Side-chain replacements in a minibinder against holo-[acyl-carrier-protein] synthase

A phenylalanine stands out among the mostly aliphatic and small polar side chains on the strands that form this site. It belongs to the target, holo-[acyl-carrier-protein] synthase from the Terrabacteria group, and two helices of a 92-residue minibinder lie over it. All structures and effects described here come from prediction, with nothing measured in the lab.

Target sequence: MQQVGIDIEEISRFENKTIENDSHFLNKIYTENELDYCFSNAQPARHLAARFCAKEAVVKALSNILNKNLSYSQIEILRRENGSPYVNLIGCEENIAIALSLSHDKDKAIAFVIANKL

Starting binder: QVFNPENYFILFEYLVEEEGMSYRDAFRIAAKIGVKMIAQELGKEDYEDSEFGEEEIDETADELEEEYGDDEEAYKEELKEYLEEAREAMNR

Structure prediction before any mutation:
Amino acid sequence: MQQVGIDIEEISRFENKTIENDSHFLNKIYTENELDYCFSNAQPARHLAARFCAKEAVVKALSNILNKNLSYSQIEILRRENGSPYVNLIGCEENIAIALSLSHDKDKAIAFVIANKL
Amino acid sequence: QVFNPENYFILFEYLVEEEGMSYRDAFRIAAKIGVKMIAQELGKEDYEDSEFGEEEIDETADELEEEYGDDEEAYKEELKEYLEEAREAMNR
């Protein structure tokens, strides 16, 4: 049973995205909170890529834990006060512990997830 | 769990097999991610230690490549030991 999820994405795939021109794409994937954070930064692409990676990694890690697939917007990537990322599952009542690490290497965003049903 | 080395072996193998990375690069990325994940679990904010920082990870990866080449098990054993030592250092 797989409880690990990994995803890697090219940051360049998220270059030049704007709320104004890409709202359909962005709102399909990200929550309002996530978009507010990503676009508050000078270089939104790396933050968008990181959160997309995190969502994909969570989907993969949960594939053997949940009987249903969550949409990307149900997998919200937030930040603790100390800056570390965490996962908020919207509309999911399962009791799941999710550990998430986000990193950047050269031109790629990388997400690693360890999930355990409680 | 965050401290179980098998989870980081899975990451290492994915980076090599699915992403086509060298063992050196896969080690470097897996160690960096592992240190961050362990730090987050232990409540450390921005763990930066000369023995376990990104620069030291790069040096360790270079040494493994020089000494062991493509001996996959050598990289995995060092990944396990590196993360265990980082965890111990964070708990002091």

Each variant is built on, and compared with, the parent sequence, meaning the best design up to that point.

1. E19D/I33V is computed to be unfavorable. On the binder's second helix, Ile33 packs against the target's Ser103, Ile110 and Phe112, whereas valine, one carbon smaller, reaches only Phe112. Asp19, on the first helix, keeps the contact with target Ile8 and adds a salt bridge to target Lys108. The lost packing may outweigh that bridge, though neither replacement is tested alone.

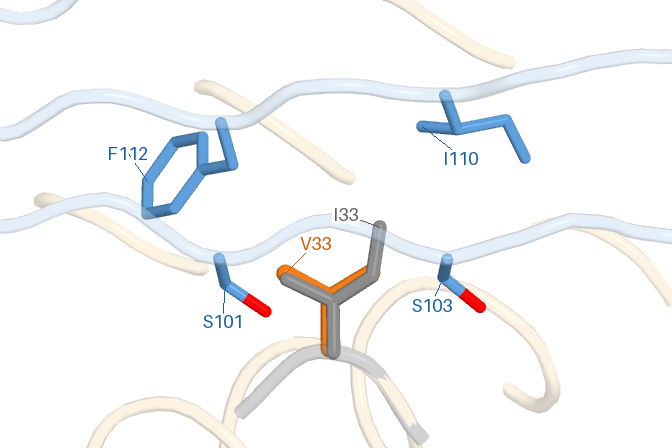
I33V beside target Ser103, Ile110 and Phe112, with the old side chain gray, the new one orange and target residues blue. Dashes in these pictures mark polar contacts in a single prediction; a bond that most other predictions lack is treated as absent in the text.

2. R87Y comes out favorable in the computation and joins the parent sequence. Neither arginine nor tyrosine at this fourth-helix position makes steady contact with the target. Elsewhere, binder Gln1 gains hydrogen bonds to target Gln2 and the backbone of Ala97 and Ile114, but the contacts do not show how a remote replacement brings that about.

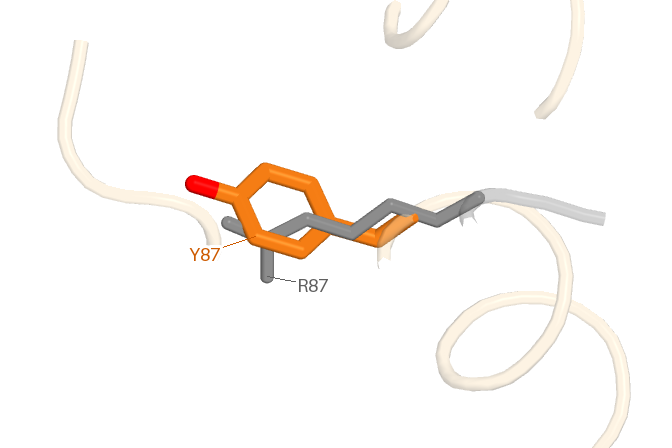
R87Y, with no target residue near enough to draw.

3. For Q1N/K36V, the computed effect is unfavorable. The shorter Asn1 only grazes target Gln2, giving up hydrogen bonds to Gln2, Asn116 and the backbone of Ala97 and Ile114. On the second helix, Val36 has no side-chain donor to replace lysine's bond to the target's Leu102 backbone. Either loss could matter, and a bond gained between binder Lys32 and the target's His104 backbone evidently does not compensate.

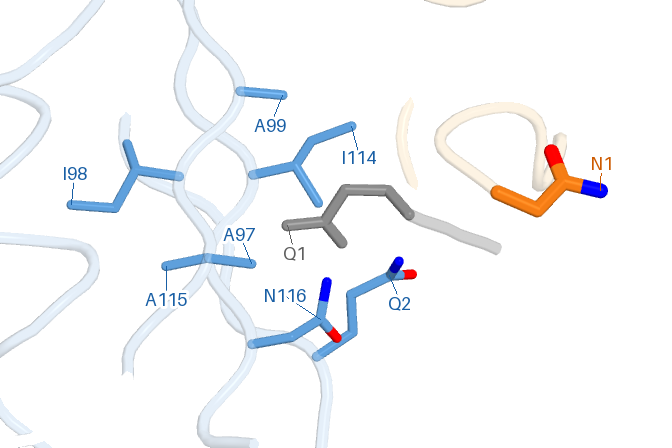
Q1N near target Gln2, Ala97, Ile114 and Asn116.

4. M37F/Q40I is computed to be strongly unfavorable. The binder's flexible Met37 spreads over target Ala99, Leu100, Ser101, Phe112 and Ile114, while the rigid phenylalanine misses Leu100 and Phe112. One helical turn along, Ile40 still touches target Ser84 but cannot reproduce glutamine's hydrogen bond to the Leu100 backbone. Poorer fit and a lost polar anchor are both plausible causes.

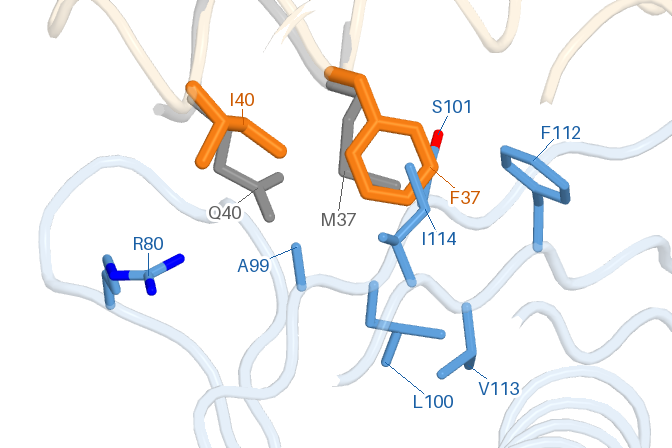
M37F/Q40I with target Ala99, Leu100, Ser101, Phe112 and Ile114.

5. N7E/I10K also proves strongly unfavorable in the calculation. Binder Asn7 hydrogen-bonds to target Gln2 and packs on Val4, but glutamate only skims them. Lys10 retains isoleucine's contact with Val4. The pair puts two charges from the first helix beside a hydrophobic patch, where shedding their water is probably costly.

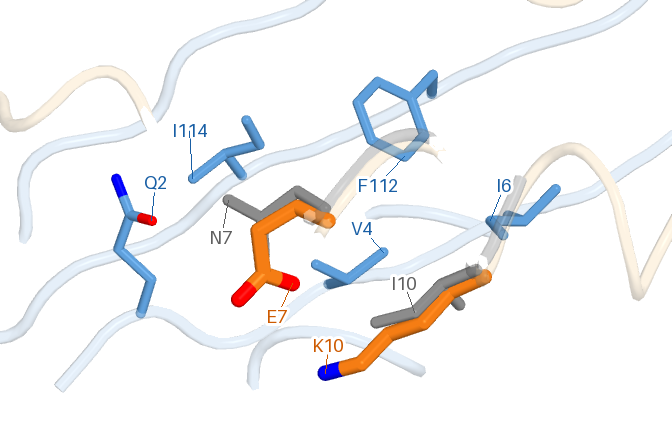
N7E/I10K near target Gln2, Val4, Ile6 and Phe112.

6. A30S/I33L is computed to be favorable, and both replacements are carried forward. Binder position 30 has no steady target contact before or after. Leu33 keeps the backbone hydrogen bond to target Ser101 and the packing on Ser103 and Phe112, trading Ile110 for packing on Ser101 and Leu102. Leucine branches farther from the backbone than isoleucine, which may suit this surface, although Ser30 could also contribute. Binder Gln1 loses its bonds to the target backbone, so those appear dispensable.

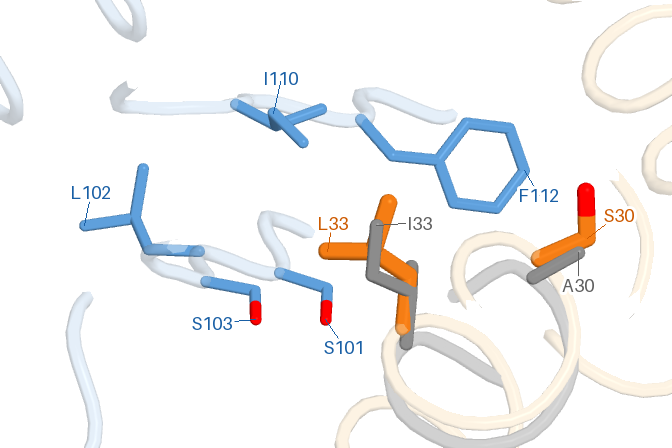
A30S/I33L with target Ser101, Leu102, Ser103, Ile110 and Phe112.

7. With R28K/M37N, the computed result is strongly unfavorable. Despite keeping the positive charge, binder Lys28 fails to hold arginine's salt bridge to target Asp105. The short, polar Asn37 touches just Phe112 and Ile114 of methionine's five target partners. The second helix thus loosens at two points, which seems to outweigh a new salt bridge from binder Glu45 to target Arg80.

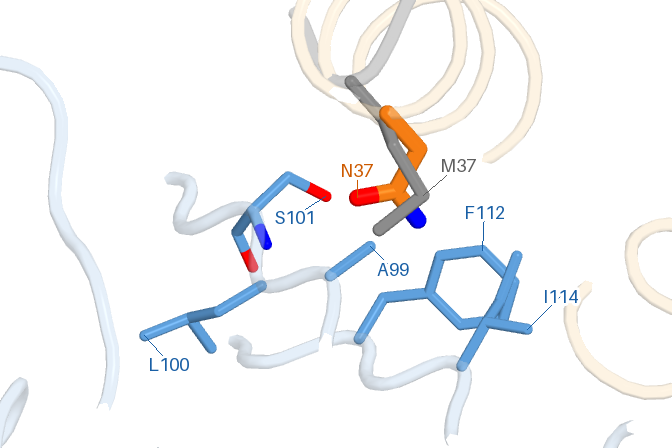
M37N facing target Ala99, Leu100, Ser101, Phe112 and Ile114.

8. E19I/E45D is computed to be neutral, so the parent sequence stands. Binder Ile19 packs on target Ile8 as glutamate does, while binder Tyr14 loses that contact. In the loop after the second helix, the shorter Asp45 gives up a hydrogen bond to target Asn82 and hardly reaches it. Either these contacts count for little or the effects cancel.

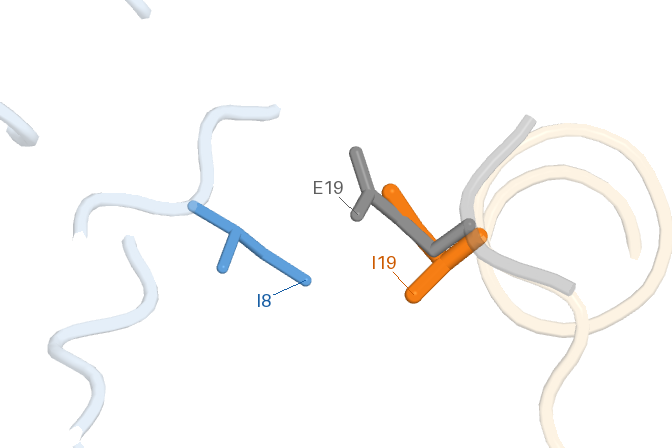
E19I next to target Ile8.

9. E45M makes no appreciable computed difference and is not kept. Methionine preserves the packing on target Asn82 without glutamate's hydrogen bond. This single replacement suggests that the binder's loop needs neither that bond nor a negative charge here.

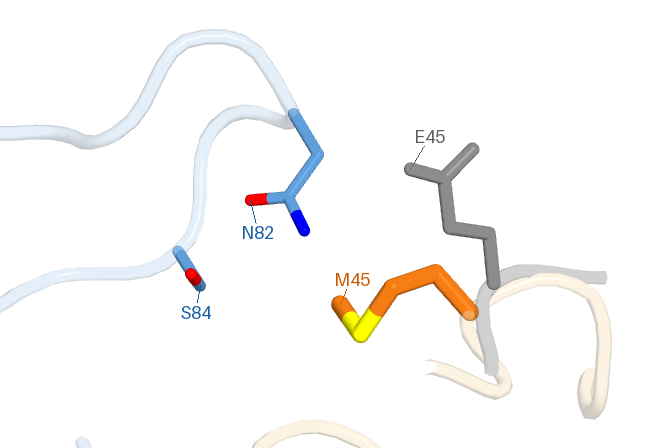
E45M beside target Asn82 and Ser84.

10. The computation finds N7P/Q40N favorable, making it the parent sequence. Pro7 sits near the start of the binder's first helix, where proline is usually tolerated, and keeps the packing on target Val4 and Ile114. Binder Asn4 takes over the hydrogen bond to target Gln2. The shorter Asn40 retains both the Ser84 contact and the bond to the Leu100 backbone, while binder Met37 and Glu41 newly reach target Val113 and Ala99, respectively. Closer seating is a reasonable inference, but the credit cannot be divided.

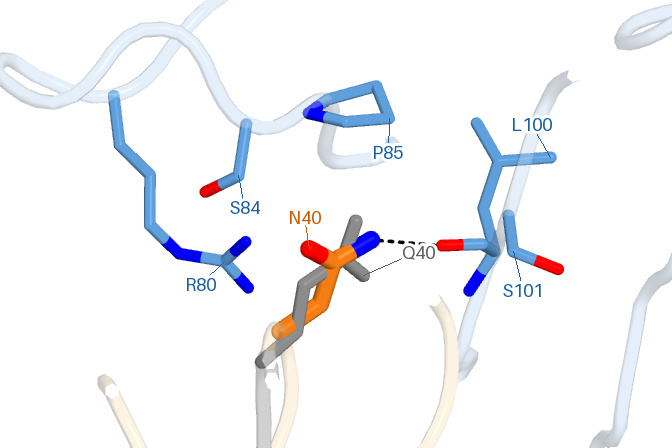
Q40N with target Arg80, Ser84, Pro85, Leu100 and Ser101.

11. L33F is computed to be strongly unfavorable. Phenylalanine touches the same five target residues as leucine does in this parent sequence, including Ile110, yet the backbone hydrogen bond to Ser101 disappears. Binder Ile29 also leaves target Asp105, and binder Asn40 loses Ser84 and Leu100. With losses on both sides of the replacement, the ring probably props the helix away from the strands.

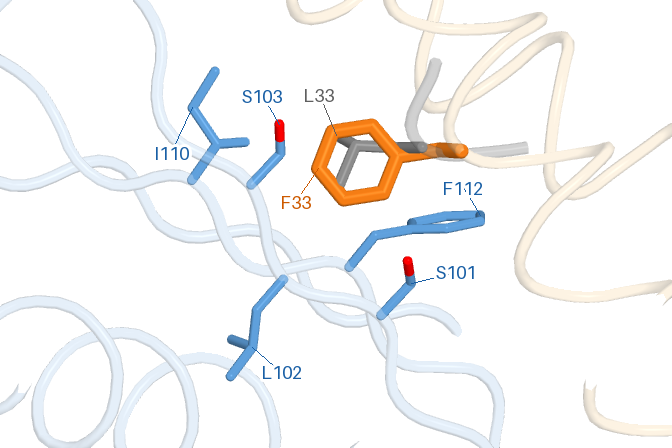
L33F against target Ser101, Leu102, Ser103, Ile110 and Phe112.

12. K36R is neutral by computation and is not carried forward. The binder's arginine keeps lysine's hydrogen bond to the target's Leu102 backbone, and adds packing and a hydrogen bond at Ser103. Both long donors seem to serve, and the extra contacts bring no predicted advantage.

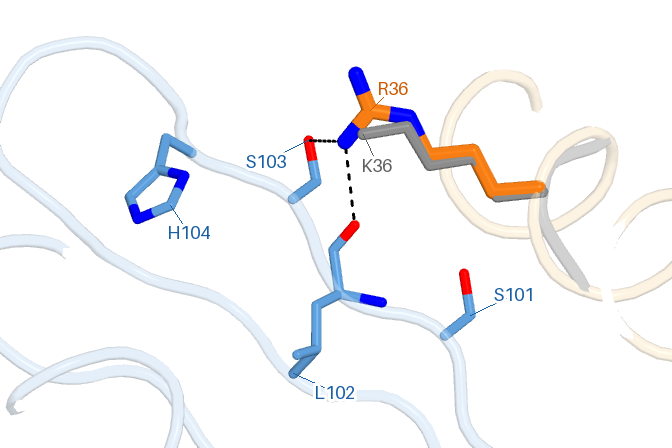
K36R near target Leu102, Ser103 and His104.

13. For E19M/L33W, the computed outcome is strongly unfavorable. No reliable bound arrangement emerges, so nothing can be said about what succeeds the binder's Glu19 contact with target Ile8 or its Leu33 packing around Phe112. Given the result with phenylalanine, the still larger tryptophan is the likelier cause, though Met19 is not cleared.

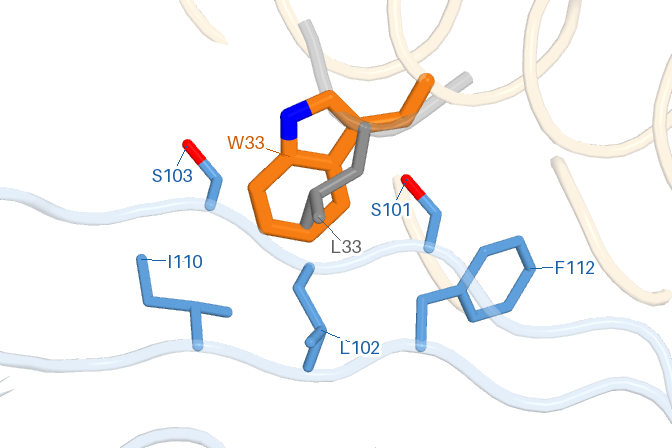
L33W with target Ser101, Ser103, Ile110 and Phe112.

14. P7I leaves the computed result about level, and proline stays. Binder Ile7 covers target Val4 and Ile114 and also touches Gln2, while binder Gln1 gains a hydrogen bond to target Asn116. Against that, binder Leu33 loses target Phe112 and Met37 loses Val113. The position appears to accept more than one compact nonpolar side chain.

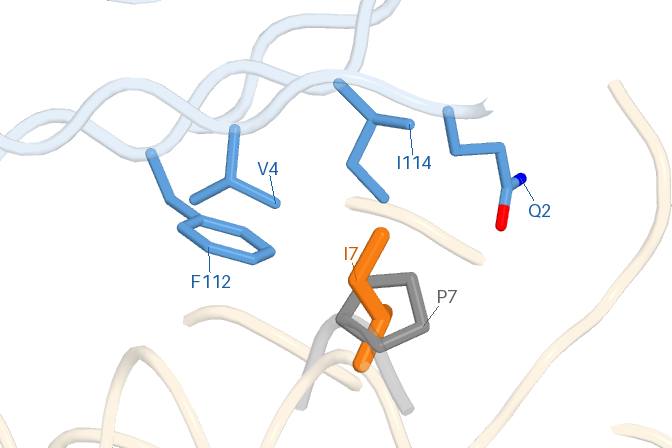
P7I beside target Gln2, Val4 and Ile114.

15. P7W is computed to be unfavorable. Tryptophan keeps the target's Val4 and Ile114 as partners and both packs on and hydrogen-bonds to Gln2. However, binder Asn4 loses its own bond to Gln2, and binder Met37 loses target Val113. Since that last contact also goes in the neutral P7I, the bulk of the indole or the displaced Asn4 bond is a better guess at the cause.

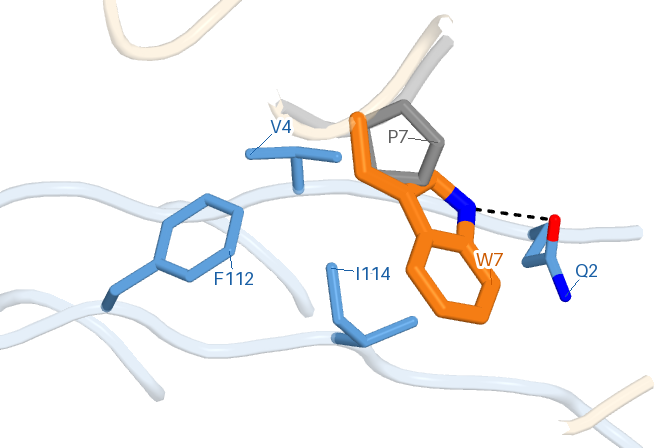
P7W near target Gln2, Val4, Phe112 and Ile114.

16. L11I/L33S turns out strongly unfavorable in the computation. Binder Ile11 preserves the packing on target Ile6 and Phe112. Ser33 keeps the backbone hydrogen bond to Ser101 but none of leucine's packing, and binder Lys36, Asn40 and Glu45 lose contacts with target Leu102, Ser84 and Asn82, respectively. A few new contacts, including a salt bridge from binder Lys32 to target Asp105, do not rescue it. A gap at the center of the interface is the likely problem.

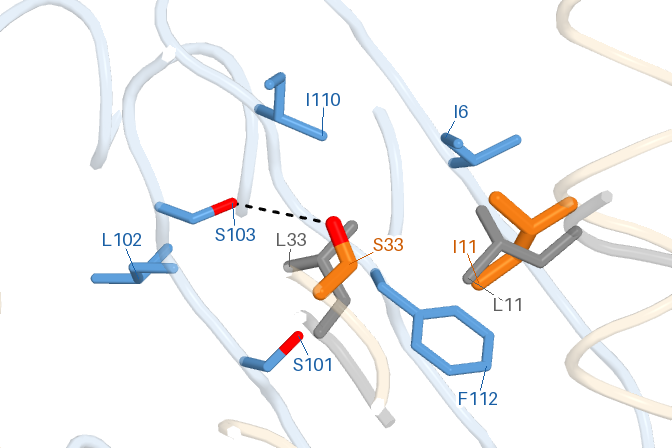
L11I/L33S with target Ile6, Ser101, Ile110 and Phe112.

The best design overall is variant 10, which carries N7P/A30S/I33L/Q40N/R87Y. It is computed to be far more favorable than the starting binder, and its interface is predicted with confidence.

Final binder: QVFNPEPYFILFEYLVEEEGMSYRDAFRISAKLGVKMIANELGKEDYEDSEFGEEEIDETADELEEEYGDDEEAYKEELKEYLEEAYEAMNR

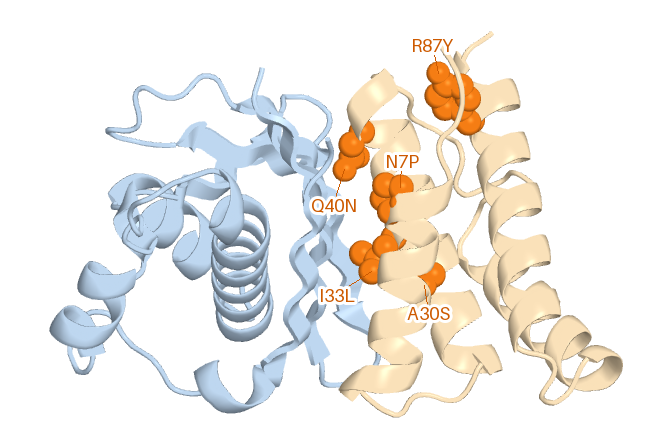
The final complex, with the target pale blue, the binder pale orange and side chains that differ from the start as orange spheres.

The predictions favor a binder that covers the target's Phe112 and neighboring strands with medium-sized nonpolar side chains. Binder position 33 is the most clearly size-sensitive: leucine features in the best design, while every variant with valine, serine, phenylalanine or tryptophan there fares worse than its parent sequence. Position 37 appears to suit a long, flexible methionine rather than a ring or a short amide, although both alternatives come paired with other replacements.

On the binder's first helix, the predictions favor proline or isoleucine at position 7, with Tyr8, Ile10 and Leu11 completing the cover over target Val4, Ile6 and Phe112. Tryptophan at 7 and the charged pair at 7 and 10 are best avoided.

Around this core, the favored binder keeps Arg28 for target Asp105, lysine or arginine at 36 for the Leu102 backbone, and an amide at 40 for the Leu100 backbone. Binder positions 19 and 45 look more permissive. Extra polar contacts at the edges bring little predicted benefit when the central packing suffers.